User: These are the two chains, numbered sequentially from the first residue rather than by an antibody scheme.
Target, a nucleotidyltransferase domain-containing protein from Bacillales: MQLDEKIKNQIIKIAQNYEGVEKVILFGSRARGDALERSDIDLAIEAEKIVESDWLDLYFQLQEELDTLLSIDVVWLTEASDELKTNIKREGCVLYDNAKTETKHEQS
Starting binder, a nanobody: EVQLVESGGGLVQAGESLRLSCAASGSTGRIDAAGWYRQPPGKQREGVAAITLRDIGLYAESVKGRFAISKANAKNTVYLQMNSLRPEDTAVYYCKVKIRGIFYWGQGTQVTVSS

Computed backbone of the complex, before any changes:
Amino acid sequence: MQLDEKIKNQIIKIAQNYEGVEKVILFGSRARGDALERSDIDLAIEAEKIVESDWLDLYFQLQEELDTLLSIDVVWLTEASDELKTNIKREGCVLYDNAKTETKHEQS
Amino acid sequence: EVQLVESGGGLVQAGESLRLSCAASGSTGRIDAAGWYRQPPGKQREGVAAITLRDIGLYAESVKGRFAISKANAKNTVYLQMNSLRPEDTAVYYCKVKIRGIFYWGQGTQVTVSS
């Protein structure tokens, strides 16, 4: 995974504020390990229970609050093509998993 | 200085279409992220649509299949095509865009859908 740890922690901090977010998954070249220095940050959001008032705010927080000049691409996992879903499941790196937040002492 | 100019709103009947435009003037930067919010009368602002870097549209469930977001890179403009309008689509619509790391809001345009 080729992602700055500071940026990863910022993504986690944002996602934690939205109960409807189940997972945030890094995909693309940075997840595969063939990213260039200026490659985009590609994020897949699993959030089928997210409330309607929150989803666009989450989208823009991910665009606004990461300390990077890199372009950030965000897709909802449920709206990804079947091919992309398969690639994310095979090669994606889970950055945030809400099911694991109940064991906070083990997630450092 | 960047100014967002929203246009295309108005009064229409249910079942009709409108196309909203949000043009960024005074900037040479590309639009990195864009979306539309709306605020119905007496209600909280809610998200309507966003367009990703890959030109993929994301939509609120209430507008899927009826609304389409797009952007024109050469014009620094974001569009919202609104088809099959319903009275509950009545709201002030706001665009939000990111250019060179800075976010800008439109002033809002009224859309009113009569039955």
């Amino acid at each position: 995974m080729q992602l700055d740890e500071k940026i990863k922690n910022q993504i986690i901090k944002i996602a934690q504020n939205y109960e409807g977010v189940e997972k945030v998954i890094l995909f693309g070249s940075r997840a595969r390990g063939d990213a260039l220095e200026r490659s985009d940050i590609d994020l897949a959001i699993e959030a089928e229970k997210i409330v309607e008032s929150d989803w666009l705010d989450l989208y823009f927080q991910l665009q606004e609050e990461l300390d990077t000049l890199l372009s950030i691409d965000v897709v909802w996992l449920t709206e990804a093509s079947d091919e992309l879903k398969t690639n994310i499941k095979r090669e994606g790196c889970v950055l945030y998993d809400n099911a694991k937040t109940e064991t906070k002492h083990e997630q450092s | 200085e960047v100014q967002l100019v929203e246009s295309g709103g108005g009064l229409v009947q249910a079942g009709e279409s409108l196309r909203l435009s949000c043009a960024a003037s005074g900037s040479t930067g590309r639009i990195d992220a864009a979306g539309w919010y709306r605020q119905p009368p007496g209600k909280q602002r809610e998200g309507v649509a966003a367009i990703t870097l890959r030109d993929i549209g994301l939509y609120a469930e209430s507008v899927k299949g009826r609304f389409a977001i797009s952007k024109a890179n050469a014009k620094n403009t974001v569009y919202l095509q609104m088809n099959s309008l319903r009275p509950e689509d009545t709201a002030v619509y706001y665009c939000k865009v990111k250019i060179r790391g800075i976010f800008y809001w439109g002033q809002g345009t009224q859309v009113t859908v009569s039955s």
Where does the nanobody sit on this target?

Reply: Mostly on a helix. The target's Trp55, Leu56, Tyr59, Phe60, Gln63 and Glu64 offer a greasy, partly aromatic surface with a polar end. Beside it lie Ser71 in a loop and Asp73 in a strand, and acidic residues such as Glu52 and Asp57 ring the area. In the starting model, the binder's Leu53 and Leu58 in CDR2 and Phe103 in CDR3 supply greasy contacts, while its Arg45, Arg54 and Lys64 pair with target acids. All of this is computed: a model predicts each complex and scores its interface, and nothing here is a laboratory measurement. Whether any candidate truly binds is unknown.

User: Start with CDR1. What about Ala34Lys?

Reply: Ala34 only grazes the target's Tyr59 and Phe60. The edit is predicted to be neutral, so the starting binder remains the working design. Lys34 makes just a light touch on Phe60, and neighboring Ala33 loses its packing on the target's Tyr59. Probably the added charge gains little because it finds no acidic partner in the model.

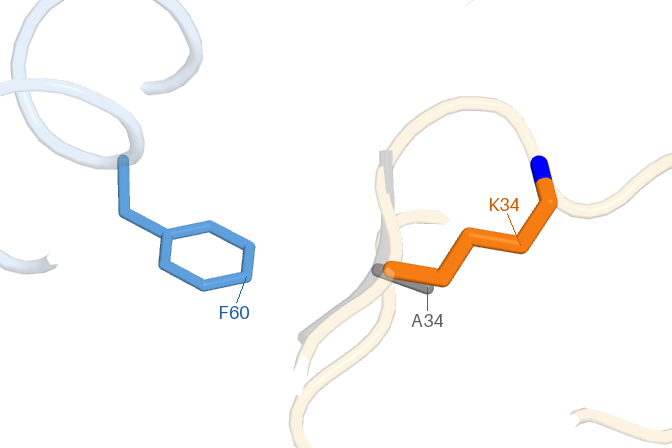
Close-up of the binder edit Ala34Lys, with the old side chain in gray, the new one in orange and the target's Phe60 in blue. Here and below, any dashes link polar atoms that lie close in one sampled model; a bond that most other predictions lack is treated as absent in the text.

User: Now a paired candidate, Ala34Leu/Ile56Val, in CDR1 and CDR2?

Reply: Ala34 has the same light touches as before, and Ile56 brushes the target's Val75. Together the edits are predicted to be beneficial, and both are carried forward. Neither new side chain holds a steady contact; instead, the whole pose shifts. The binder's Arg30 now forms a salt bridge with Asp40, Asp32 hydrogen-bonds to Ser71, and Thr52 packs against the target's Tyr59. In exchange, Ala33 loses its contact with that tyrosine, and Tyr37 loses Leu56 and Asp57. The new polar pairings may explain the gain, but the two edits can't be credited separately.

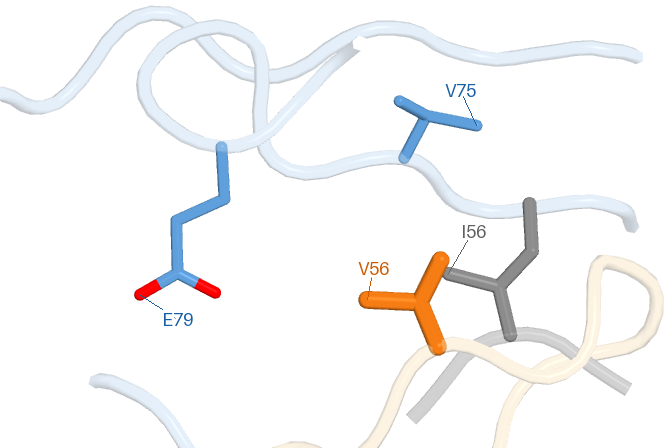
Close-up of the binder edit Ile56Val, with the target's Val75 and Glu79.

User: From that working design, what does Thr52Ile do in CDR2?

Reply: Thr52 packs on the target's Tyr59. Replacing it is predicted to be strongly deleterious, so threonine stays. The model can't place this candidate with confidence, which means there are no dependable new contacts to read. Isoleucine is greasier and lacks threonine's hydroxyl, but whether that is the cause remains open.

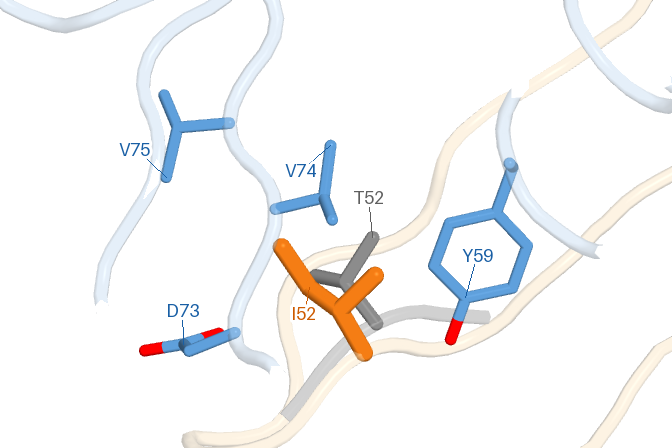
Close-up of the binder edit Thr52Ile, with the target's Tyr59, Asp73, Val74 and Val75.

User: And Gly29Ser, back in CDR1?

Reply: Gly29 has no steady contact with the target. In silico, the candidate performs on a par with the working design, which is left unchanged. Ser29 doesn't reach the target either, so a small polar side chain here probably has little to act on.

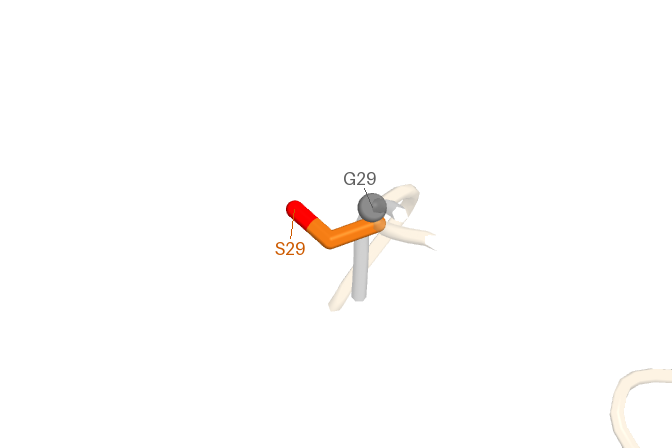
Close-up of the binder edit Gly29Ser, where no target residue is close enough to be drawn.

User: Consider Tyr59Leu/Phe103Asn, one edit in CDR2 and one in CDR3.

Reply: The binder's Tyr59 lightly touches Leu56, while Phe103 packs on Gln63 and Glu64. This pair underperforms the working design in silico, and neither edit is kept. Leu59 makes only light contacts with Glu52, Ser53 and Leu56, and Asn103 just grazes Gln63. Losing the broad aromatic surface of Phe103 is a plausible cause, though the pairing leaves the blame unsettled.

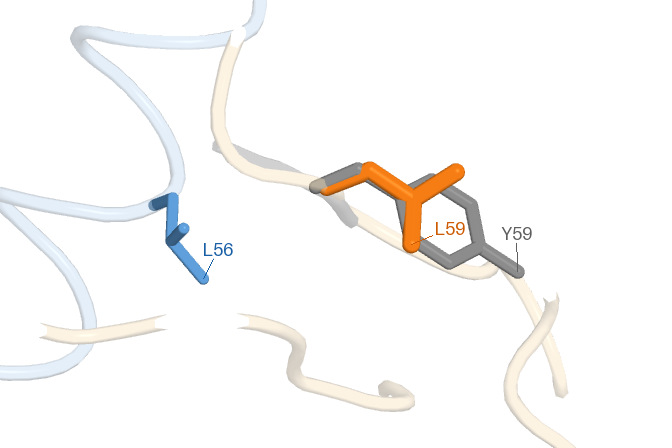
Close-up of the binder edit Tyr59Leu, with the old binder laid onto the new pose and the target's Leu56 shown.

User: What about Leu53Thr in CDR2?

Reply: Leu53 packs against the target's Asp73. The swap is predicted to be harmful, and leucine is retained. Thr53 does gain a hydrogen bond to Asp73, but the packing there goes, as does Thr52's packing on the target's Tyr59. The inference is that one polar contact doesn't repay the lost greasy surface.

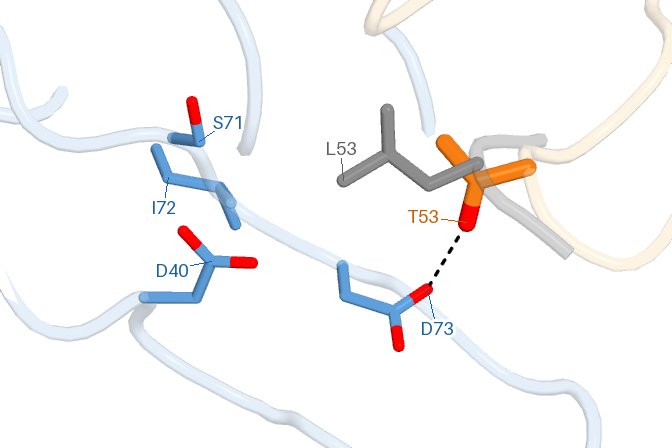
Close-up of the binder edit Leu53Thr, with the target's Asp40, Ser71, Ile72 and Asp73.

User: Next, Ala33Val in CDR1?

Reply: In the current pose, Ala33 packs on Gln63. Valine outperforms it in silico, so Val33 joins the working design. Curiously, Val33 has no steady target contact of its own. Its neighbor Leu34 now packs on Gln63 and Glu64, and Lys98 hydrogen-bonds to the backbone of Leu70 instead of Gln63. The benefit therefore looks indirect: the bulkier Val33 may favor a loop arrangement that puts Leu34 to use.

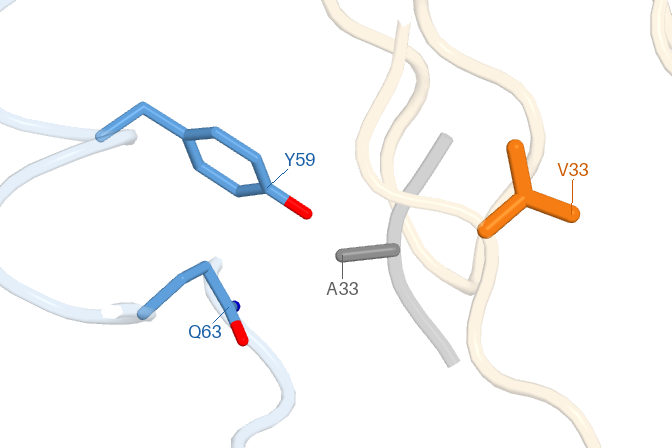
Close-up of the binder edit Ala33Val, with the target's Tyr59 and Gln63.

User: With Val33 in place, how about Asp32Ser/Leu34Phe?

Reply: Asp32 hydrogen-bonds to Ser71, and Leu34 packs on Gln63 and Glu64. The combination is predicted to be deleterious, so both original residues remain. Ser32 merely brushes the target's Tyr59 and Ser71, and Phe34 holds no steady contact. Val33 picks up packing on Gln63, and Lys98 a hydrogen bond to that residue's backbone, evidently without making up the difference. Loss of the aspartate's charge and a poor fit for the larger aromatic ring could each contribute; this candidate can't separate them.

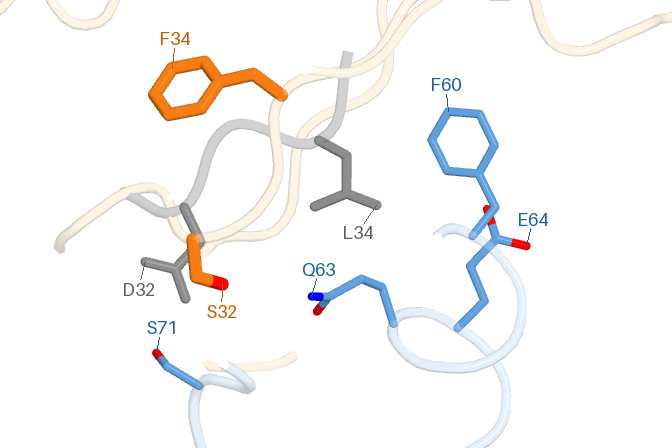
Close-up of the binder edits Asp32Ser and Leu34Phe, with the target's Phe60, Gln63, Glu64 and Ser71.

User: At the end of CDR2, what does Leu58Ile change?

Reply: Leu58 packs on the target's Tyr59 and Trp76. The edit is predicted to be helpful, and Ile58 is carried forward. It packs on Trp55, Leu56 and Tyr59, giving up Trp76. Both side chains are greasy and equal in size, so the likely difference is shape, with isoleucine's branching better suited to this patch of the helix.

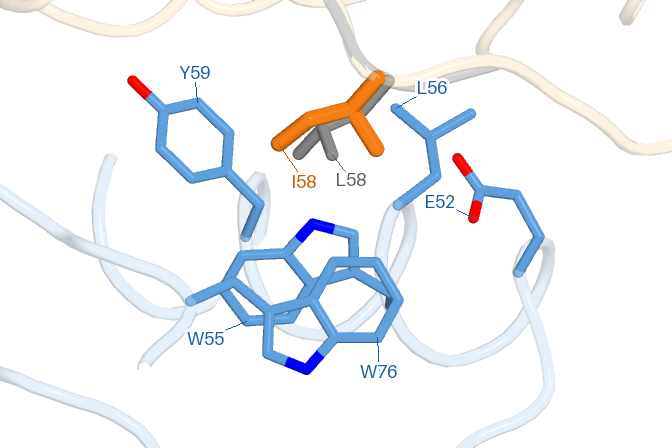
Close-up of the binder edit Leu58Ile, with the target's Glu52, Trp55, Leu56, Tyr59 and Trp76.

User: Leu34Ala would undo one earlier edit by itself. What happens?

Reply: Leu34 is packing on Gln63 and Glu64 at this point. Returning to alanine is predicted to be severely harmful, so Leu34 stays. Ala34 has no steady contact, and new packing by Val33 on Gln63 and by Lys96 on Glu64 doesn't compensate. Alanine is probably too small to cover the surface leucine does. Because this edit stands alone, it ties a large effect to Leu34 in the present context.

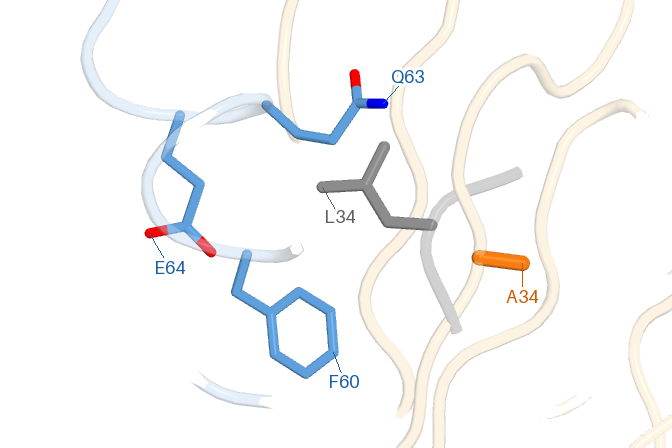
Close-up of the binder edit Leu34Ala, with the target's Phe60, Gln63 and Glu64.

User: In CDR3, Lys98Arg?

Reply: Lys98 hydrogen-bonds to the backbone of Gln63 and Leu70. The exchange is predicted to be neutral, and the working design keeps its lysine. Arg98 holds both bonds and adds one to the backbone of Thr68, while Leu34 loses its packing on Glu64. Either side chain is long and positively charged, which probably explains why they are interchangeable here.

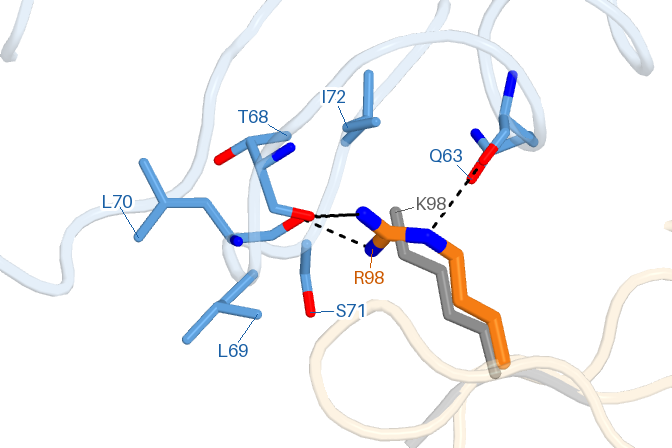
Close-up of the binder edit Lys98Arg, with the target's Gln63, Thr68, Leu69, Leu70, Ser71 and Ile72.

User: Another pair: Leu53Gln/Phe103Met?

Reply: Leu53 packs on Asp73, and Phe103 on Gln63 and Glu64. In silico the candidate underperforms, so neither edit is adopted. Gln53 gains hydrogen bonds to the target's Tyr59 and to the backbone of Ile72, but Met103 only skims Gln63 and Glu64. Elsewhere, Leu34 loses Glu64, Arg54 its packing on Asp73, and Lys98 the Leu70 backbone. Polar gains again seem not to offset lost packing, though the share of each edit is unknown.

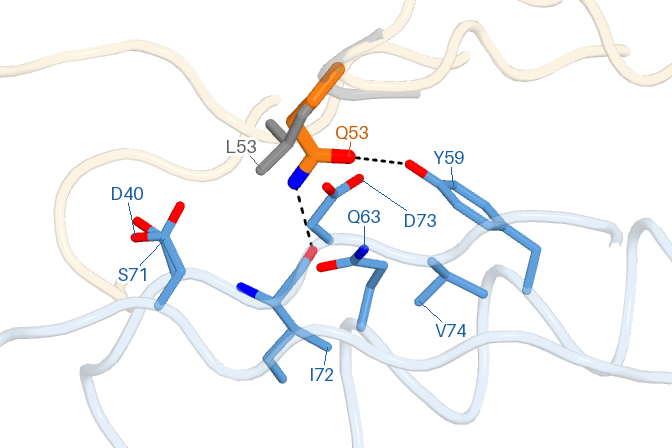
Close-up of the binder edit Leu53Gln, with the target's Asp40, Tyr59, Gln63, Ser71, Ile72, Asp73 and Val74.

User: Back to position 34, with Leu34Arg?

Reply: Leu34 still packs on Gln63 and Glu64. Arginine is predicted to be highly deleterious, and leucine is kept. Arg34 finds no steady contact, not even with acidic Glu64. Arg54 loses its packing on Asp73 and Lys98 its bond to Leu70's backbone, despite new contacts from Arg30 and Asp32 to Ser71 and from Val33 to Gln63. A long charged side chain is probably a poor substitute for a compact greasy one here.

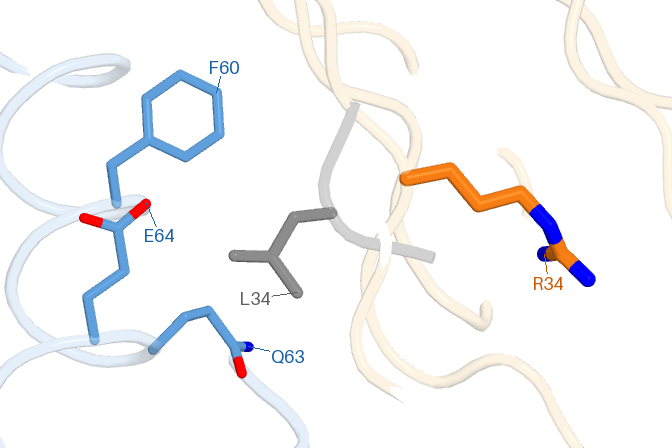
Close-up of the binder edit Leu34Arg, with the target's Phe60, Gln63 and Glu64.

User: And Gly101Ser in CDR3?

Reply: Gly101 lightly touches Thr68 and Leu69. Adding the serine side chain is predicted to be very harmful, so glycine remains. Ser101 actually packs on Leu69, so the contacts don't explain the drop. One possibility is that the loop needs glycine's small size.

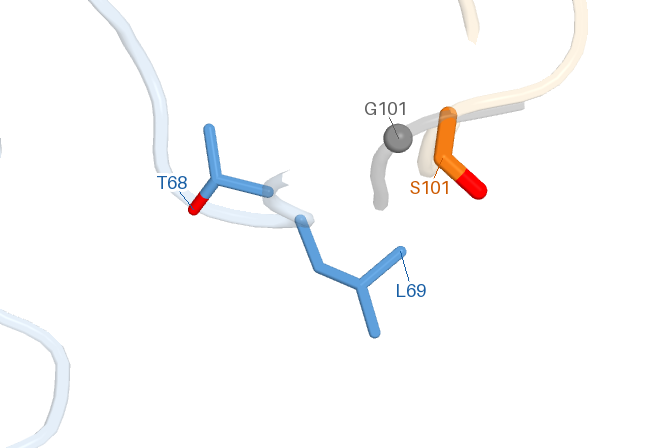
Close-up of the binder edit Gly101Ser, with the target's Thr68 and Leu69.

User: Asp32Tyr, on its own?

Reply: Asp32 supplies the hydrogen bond to Ser71. The candidate falls far below the working design in silico, and aspartate is retained. Tyr32 only brushes Ser71, although Leu34 gains packing on the target's Tyr59. The likely problem is trading a small, charged side chain for a bulky aromatic one that doesn't keep the hydrogen bond.

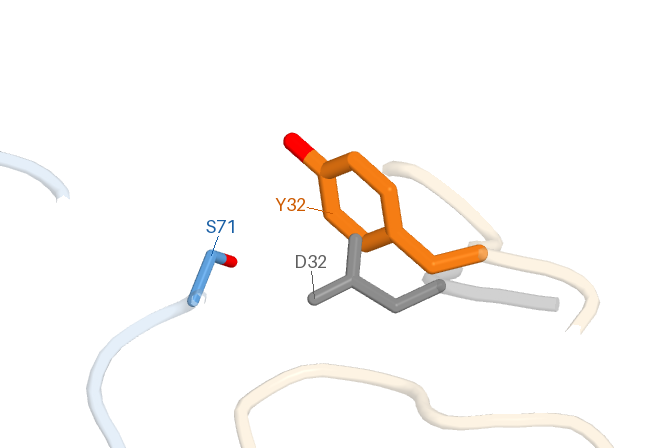
Close-up of the binder edit Asp32Tyr, with the target's Ser71.

User: What about Arg54His in CDR2?

Reply: Arg54 packs on Asp73 and Val75 and forms a salt bridge with Asp73. Histidine is predicted to be deleterious, so arginine stays. His54 keeps packing on Asp73 and hydrogen-bonds to it, but the salt bridge and the Val75 contact disappear. Histidine is shorter and mostly uncharged at neutral pH, which plausibly makes it a weaker partner for an acid.

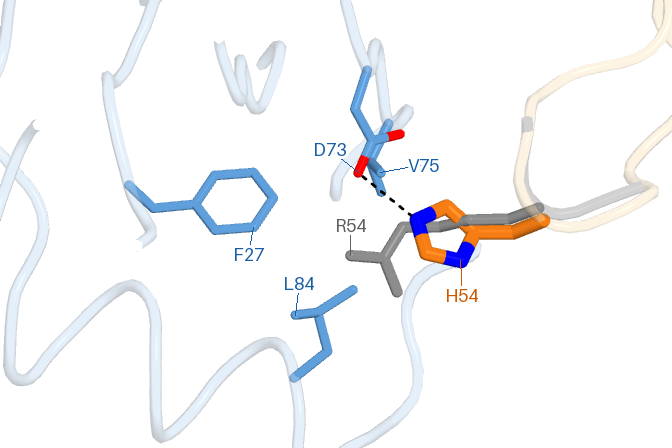
Close-up of the binder edit Arg54His, with the target's Phe27, Asp73, Val75 and Leu84.

User: Which candidate stands as the best overall?

Reply: The one carrying Ala33Val, Ala34Leu, Ile56Val and Leu58Ile, which outperforms the starting binder in silico by a large margin. Its interface is modelled with confidence, but its actual binding is untested.
Best design: EVQLVESGGGLVQAGESLRLSCAASGSTGRIDVLGWYRQPPGKQREGVAAITLRDVGIYAESVKGRFAISKANAKNTVYLQMNSLRPEDTAVYYCKVKIRGIFYWGQGTQVTVSS

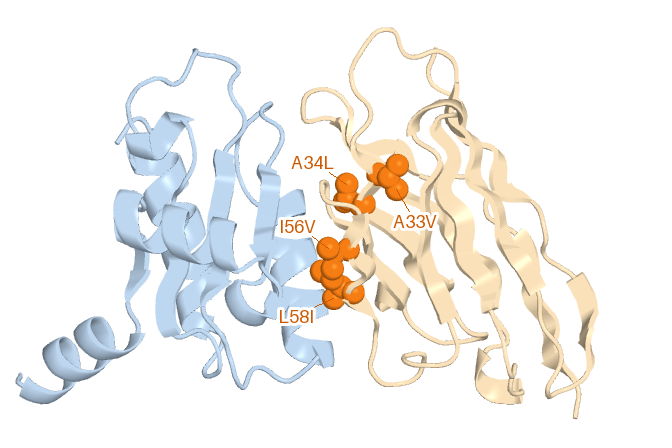
The whole final complex, with the target in pale blue, the binder in pale orange and the side chains that differ from the start as orange spheres.

User: So what does this target want from a binder?

Reply: The predictions favor greasy side chains of the right shape over the helix, with charged and polar ones at its edges. Leucine at 34 matters most clearly: alanine and arginine each cost a lot there, and phenylalanine also fared worse, though alongside a change at 32. Isoleucine at 58 suits Trp55, Leu56 and Tyr59, and valine at 33 seems to help indirectly. Leucine at 53 is favored over threonine, and probably over glutamine, which was tried only in a pair.

For the polar edge, keep aspartate at 32 for Ser71, arginine at 54 for Asp73, and a long positive side chain at 98, where lysine and arginine look equivalent. Threonine at 52 and glycine at 101 also look worth protecting, though the contacts don't fully say why. Phenylalanine at 103 is probably useful, but its replacements always came with another edit; the same caution covers tyrosine at 59 and valine at 56. Position 29 appears tolerant of serine.

What to avoid is trading greasy packing for a lone hydrogen bond at 53, placing a charge or a bulky ring at 34, or giving up the charged partners of Ser71 and Asp73.